A glutamate on a helix of the target, an enamine/imine deaminase, sits amid the polar side chains of the starting nanobody. What this document says about structures and binding comes from computation, not measurement.

Target sequence: MPTAVSTTGAPAAVGPYSQGVSTGDEPGSLIFVSGQVPLDPSTGTLVDGDVAAQAQRVLTNVGAVLEAAGLGYGDVVKTTVLLADIADFAAVNEVYARFFTGPVLPARAAFAVAALPLGARVEIEAVAQRP

Starting nanobody: DVQLQASGGGSVQAGGSLRLSCVASQNLDRFFFFGWYRQVPGSQRERVALITDDDTAYAGSVEGRFTISRDNAKNSIYLQMNNLKPEDSAVYYCRAMGGRVYWGQGTQVTVSS

Backbone model:
Amino acid sequence: MPTAVSTTGAPAAVGPYSQGVSTGDEPGSLIFVSGQVPLDPSTGTLVDGDVAAQAQRVLTNVGAVLEAAGLGYGDVVKTTVLLADIADFAAVNEVYARFFTGPVLPARAAFAVAALPLGARVEIEAVAQRP
Amino acid sequence: DVQLQASGGGSVQAGGSLRLSCVASQNLDRFFFFGWYRQVPGSQRERVALITDDDTAYAGSVEGRFTISRDNAKNSIYLQMNNLKPEDSAVYYCRAMGGRVYWGQGTQVTVSS
Repeated sequence: MPTAVSTTGAPAAVGPYSQGVSTGDEPGSLIFVSGQVPLDPSTGTLVDGDVAAQAQRVLTNVGAVLEAAGLGYGDVVKTTVLLADIADFAAVNEVYARFFTGPVLPARAAFAVAALPLGARVEIEAVAQRP
Repeated sequence: DVQLQASGGGSVQAGGSLRLSCVASQNLDRFFFFGWYRQVPGSQRERVALITDDDTAYAGSVEGRFTISRDNAKNSIYLQMNNLKPEDSAVYYCRAMGGRVYWGQGTQVTVSS
């Protein structure tokens, strides 16, 4: 039975979704992390700064959901990186590389979209697997 | 592999203070989340405090009394516990998260009335 993953360490869900969903507690079970935007979890507002600061906040928010599920960044098997502008990819990628260091890196899609919520410049979703 | 060594537990009278230390075997910059958890027999571990580069957070029962901090030069995370109460008695564990989650061994804190 799927269970919700919830934490105050990531922005609250403000719609019909969970911050994360776990498919089970067994090895091989998946955890789906909802797309994170660069919101401060305590205020619900966009963080100040450039796209690198936003990427840092996004990946910390992803990590908070992982942490609540008992997992780390190395348990992530898939990421999707959504950009407001493809020109930001290199800056986001530099931050991203600090969080995903191997030995097996996540599969990844990265692309630009027409708009992101609240004027965010980056959003990242993830899928993790219990070891 | 990463090892976390927790220490600083002990017995103290109510109202007293203790400082827990957790030393990592690797540089702290390899991790993104550090926490202190505690466990009373028969209960699940509860998070007491959390620190990242951007955030600190505390359980409501300890807010204003406990402070988490880090010293990267010493590869150490601390929990300063002030105004201790008997309900703070527990085994305390440090936890670090980076690529994986790592736990230290517990250190016992006992607070007498």

Numbering is sequential along each chain, not by an antibody scheme. The glutamate is the target's E67, which hydrogen-bonds with the binder's Y37 and forms salt bridges with its R47 and R95. Mutations always refer to the binder, and each variant is built on and compared with the incumbent, the best design so far.

## Aromatics at 50 and 97

What does L50->Y/M97->F do across CDR2 and CDR3? The variant ranks far worse. L50 only grazes the target's E67, while M97 lies against G63, E67, L71, G72 and Y73. With the rings in place, no reliable binding arrangement emerges. They may be too bulky, though the pair hides which matters.

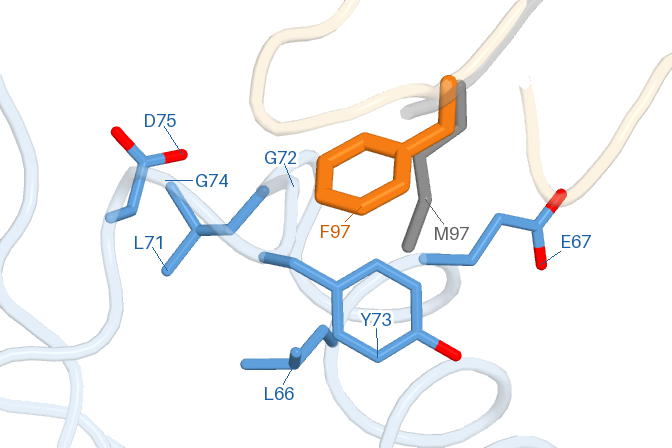
M97->F overlaid on the earlier pose near target E67, L71 and Y73, with the old side chain gray, the new orange and the target blue. These views use one predicted model apiece and draw its polar contacts as dashes; the description keeps to bonds found in a majority of the models.

## Positions 53 and 57

How does D53->E/A57->F fare in CDR2? Computed binding goes up, and this becomes the incumbent. Residue 53 brushes the target's Q56 either way. A57 has no steady partner, but F57 reaches target loop residues T8, G9 and P41, while the binder's F33 loses touch with Y73. The added nonpolar contact plausibly explains the gain, although neither mutation is tested alone.

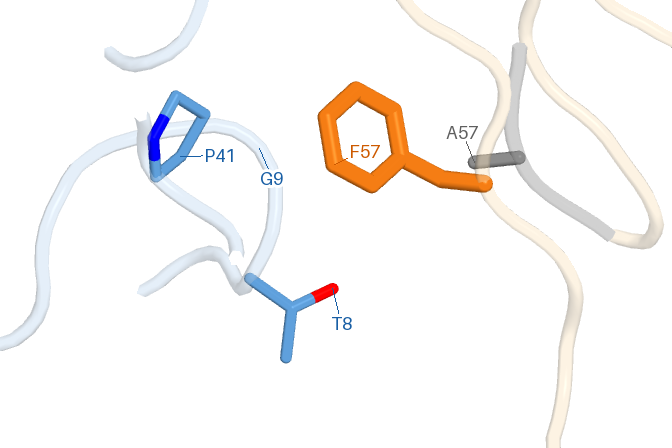
A57->F beside target T8, G9 and P41.

## Shorter side chains in CDR3

What follows from R95->S/V101->A? Computed binding drops sharply. R95 lies along the target's E67, pairing with its charge and hydrogen-bonding to its backbone, and V101 touches the target's L71. The variant's placement is uncertain, perhaps because both replacements fall short of these partners.

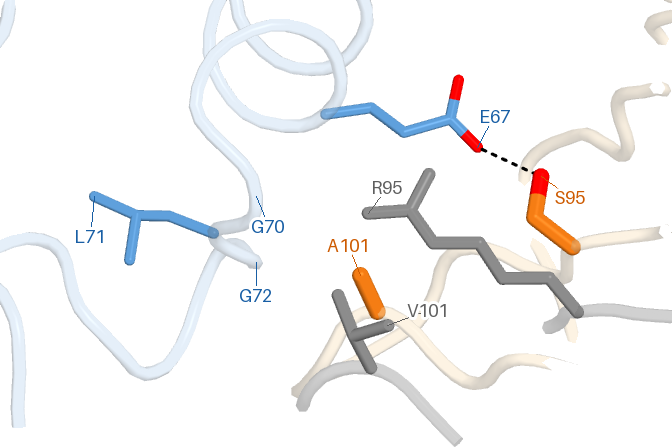
R95->S/V101->A near target E67 and L71.

## Tyrosine at 97

And M97->Y by itself? It ranks far below the incumbent. Methionine bends to fit among the target's G63, E67, G72 and Y73, whereas tyrosine leaves the complex without a dependable pose. A rigid ring probably cannot follow that surface.

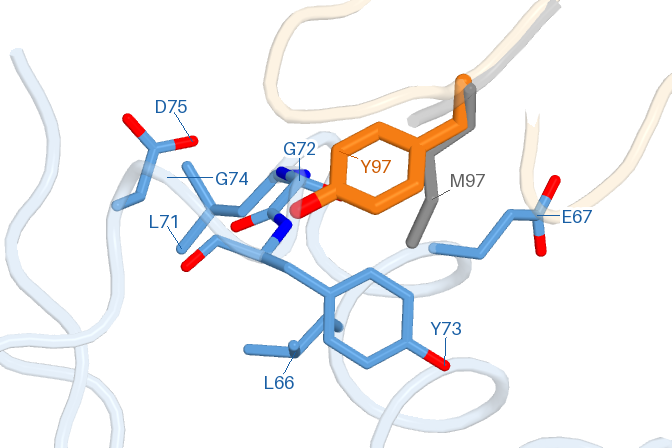
M97->Y overlaid on the earlier pose near target E67, G72 and Y73.

## Isoleucine and proline

Where does L50->I/M97->P land? Far down the ranking, with no trustworthy pose. In the incumbent, L50 and M97 both rest against the target's E67. Isoleucine branches closer to the backbone, and proline lacks methionine's reach and constrains the loop, so either could disturb the fit.

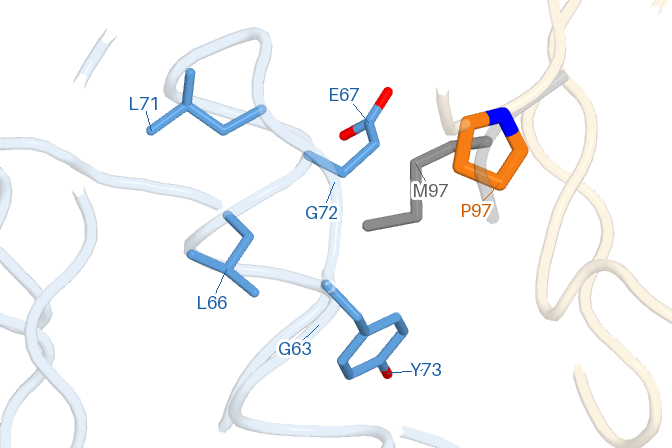
M97->P overlaid on the earlier pose near target G63, E67 and Y73.

## Positions 33 and 100

What about F33->V/R100->N, in CDR1 and CDR3? Computed binding falls steeply, and the predicted arrangement becomes unreliable. F33 covers T60, G63, A64 and E67 on the target helix, while R100 just skims G72. Losing the ring seems the likelier cause, since small glycine and alanine leave room that valine cannot fill.

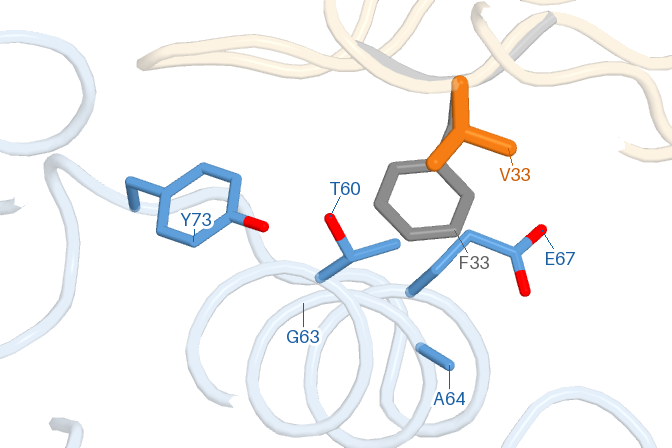
F33->V overlaid on the earlier pose near target T60, G63 and A64.

## Positions 99 and 101

How does CDR3 respond to G99->P/V101->T? The variant ranks much worse and finds no convincing placement. The binder's G99 shares a backbone hydrogen bond with the target's G74, and V101 meets the target's L71. Proline lacks an amide hydrogen and threonine adds polarity beside a leucine, so both are suspects.

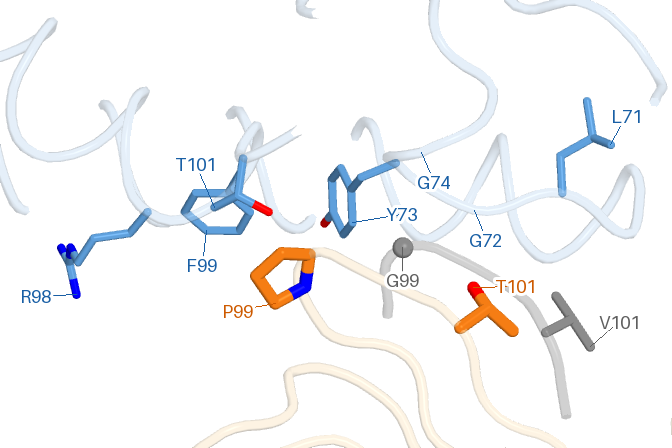
G99->P/V101->T near target L71, G74 and F99.

## Threonine at 95

What happens with R95->T alone? Computed binding goes down heavily, and the pose is left in doubt. Threonine has neither the charge nor the length that arginine brings to the target's E67. Here the loss belongs to position 95 alone.

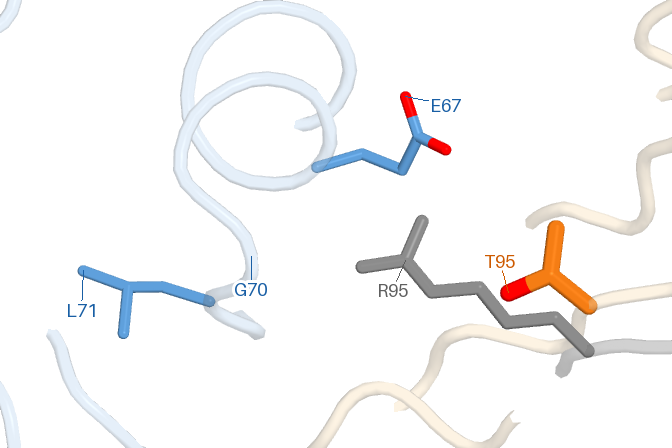
R95->T near target E67, G70 and L71.

## Positions 32 and 95

How do CDR1 and CDR3 take F32->L/R95->M? The pair ranks far worse, with no credible pose. F32 nestles against the target's Y73 and F99. Methionine keeps much of arginine's length but cannot form its salt bridge to E67, which could explain the loss whatever leucine does.

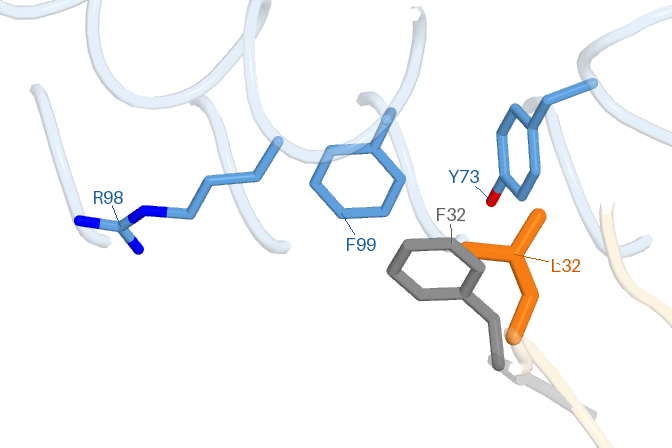
F32->L overlaid on the earlier pose near target Y73, R98 and F99.

## Positions 33 and 95

What comes of F33->L/R95->P? A large fall in computed binding. The ring over the target's T60, G63 and A64 disappears along with the arginine at E67, and no firm placement remains. Since changing R95 alone is already costly, this says little about leucine.

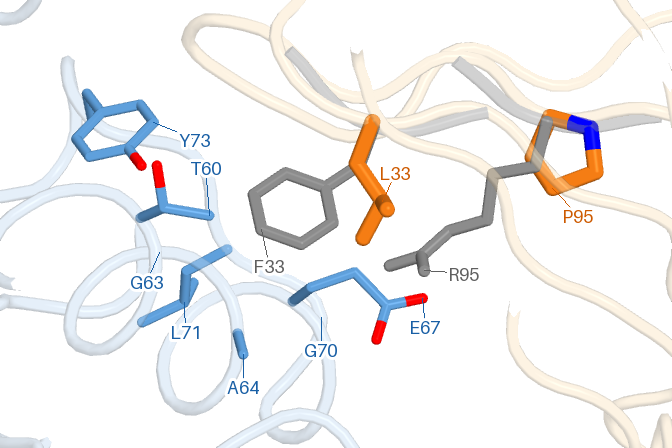
F33->L/R95->P overlaid on the earlier pose near target T60, A64 and E67.

## Glutamine at 99

What does G99->Q do in CDR3? It ranks better and becomes the incumbent. Like glycine, Q99 keeps the backbone bond to the target's G74. It also rests against G74 and hydrogen-bonds to the target's T101 and to the backbone at F99 and T101. A long amide side chain can both donate and accept hydrogen bonds, which appears to suit this loop.

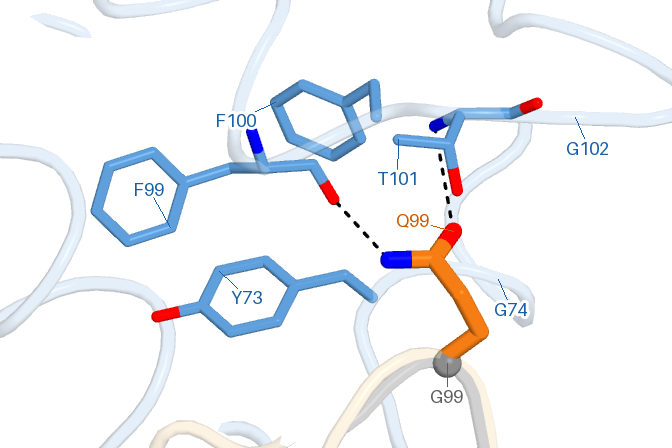
G99->Q among target G74, F99 and T101.

## Positions 33 and 98

Where does F33->V/G98->Y rank? Far beneath the incumbent, with its pose unresolved. Valine again removes the ring from the target helix. G98 bonds backbone to backbone with the target's Y73, and a bulky side chain might crowd that approach, but the two effects cannot be separated.

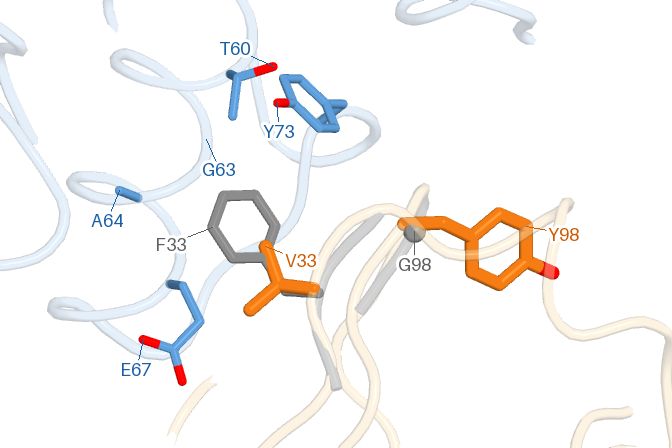
F33->V/G98->Y near target T60, A64 and Y73.

## Positions 32 and 53

What changes with F32->M/E53->D? Computed binding holds about level, so the incumbent stays. M32 meets the target's Y73 and F99 as phenylalanine does, suggesting that a ring is optional here. D53 loses the faint touch on Q56, while the binder gains hydrogen bonds from R47 to T8 and from D54 to Q56 and T60, without net benefit.

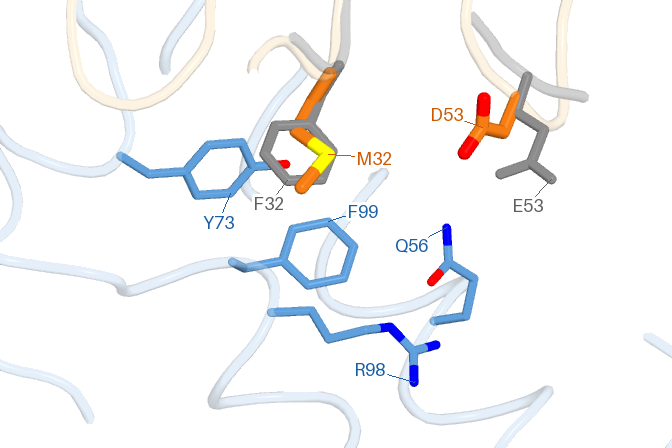
F32->M/E53->D near target Q56, Y73 and F99.

## Tyrosine at 55

How does D55->Y fare in CDR2? It ranks much worse. D55 forms a salt bridge with the target's R57, though it sits near the like-charged D40. Tyrosine instead leans on and hydrogen-bonds to that arginine, and the binder's F57 loses contact with P41. The large ring may be displacing its neighbour.

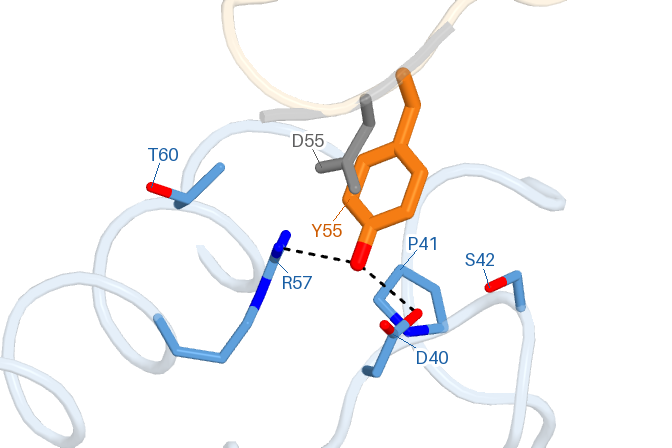
D55->Y near target D40, P41 and R57.

## Rings at 55 and 101

And D55->H/V101->F? Computed binding goes down a long way. H55 hydrogen-bonds to the target's D40 and R57 and touches D40 and P41, while F101 adds the target's G70 to valine's contact with L71. The binder's D54 gains a salt bridge to R57, and Q99 a backbone bond to Y73. These richer contacts do not explain the loss.

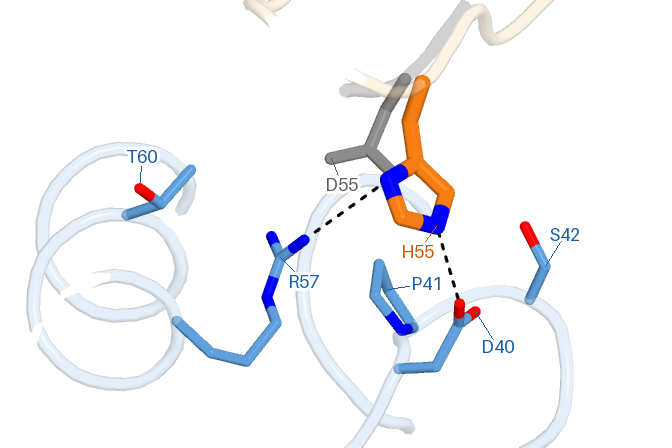
D55->H near target D40, P41 and R57.

## Positions 29 and 53

What does D29->L/E53->D bring to CDR1 and CDR2? The ranking hardly moves, and the incumbent remains. Residue 29 has no lasting target contact in either form, and residue 53 only brushes Q56. This hints that F57, rather than E53, supplies the earlier CDR2 gain.

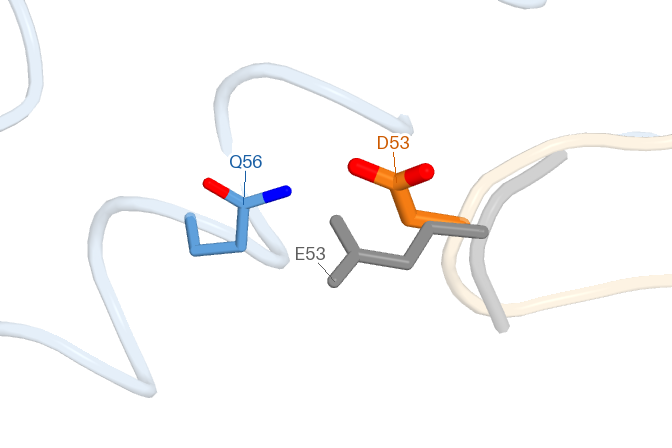
E53->D beside target Q56.

## Asparagine at 97

What is the effect of M97->N? The variant ranks far worse. Asparagine hydrogen-bonds to the backbone of the target's L71 but gives up methionine's broad contact with G63, E67, L71, G72 and Y73. Taken with the other replacements, this suggests a need for length, flexibility and nonpolar character together.

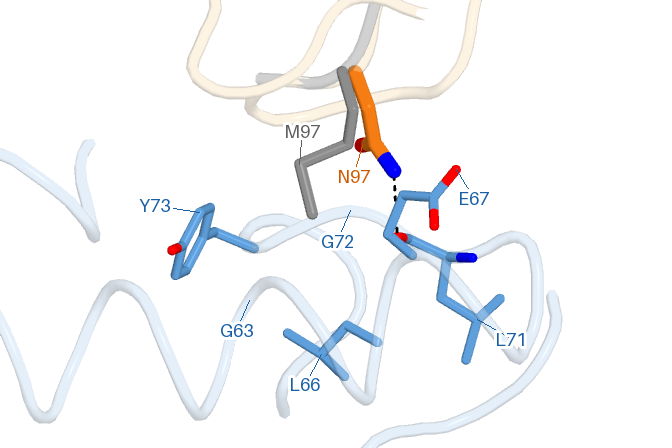
M97->N near target E67, L71 and Y73.

## Asparagine at 55

How does D55->N compare? Computed binding is essentially unchanged, and the incumbent stands. The salt bridge to the target's R57 becomes a hydrogen bond, and the like-charge encounter with D40 disappears, perhaps balancing out. Since both variants with a ring here rank far worse, compact shape seems more important than charge.

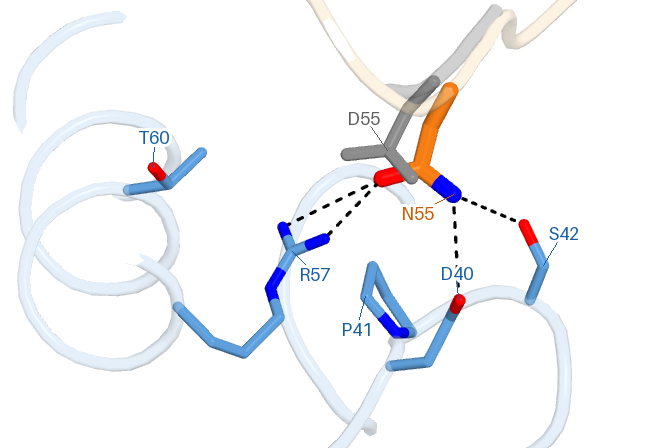
D55->N near target D40 and R57.

## What the target asks of a binder

The best design carries D53->E/A57->F/G99->Q. It ranks far better than the start, and its interface is predicted with confidence.

Final nanobody: DVQLQASGGGSVQAGGSLRLSCVASQNLDRFFFFGWYRQVPGSQRERVALITEDDTFYAGSVEGRFTISRDNAKNSIYLQMNNLKPEDSAVYYCRAMGQRVYWGQGTQVTVSS

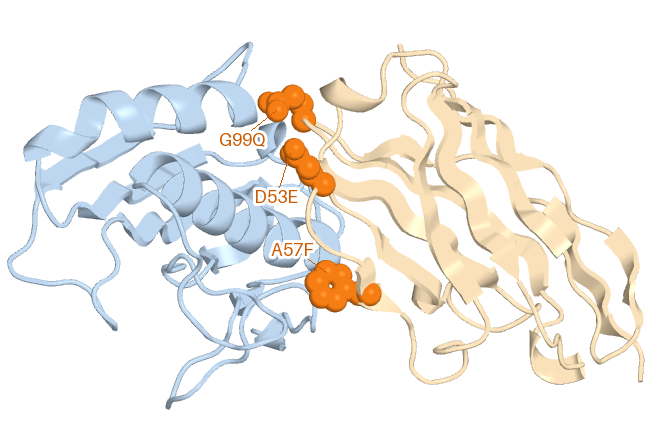
The final complex, with the target pale blue, the binder pale orange and the side chains that differ from the start as orange spheres.

The predictions favor surrounding the target's E67 with the binder's R95, R47 and Y37, though the last two are never varied. They favor flexible, nonpolar M97 beside it and the F33 ring over the helix, with the caveat that F33 only changes alongside other mutations. Binder positions 98 and 99 supply backbone bonds to the target's Y73 and G74. At the edges, the predictions prefer glutamine at 99 for hydrogen bonds and probably phenylalanine at 57 for nonpolar contact.

Position 32 appears to accept phenylalanine or methionine, 55 suits a compact aspartate or asparagine, and 29 and 53 seem permissive. The changes to avoid, by these predictions, are removing R95, shrinking F33, placing a ring at 55, and putting a ring or a short polar side chain at 97.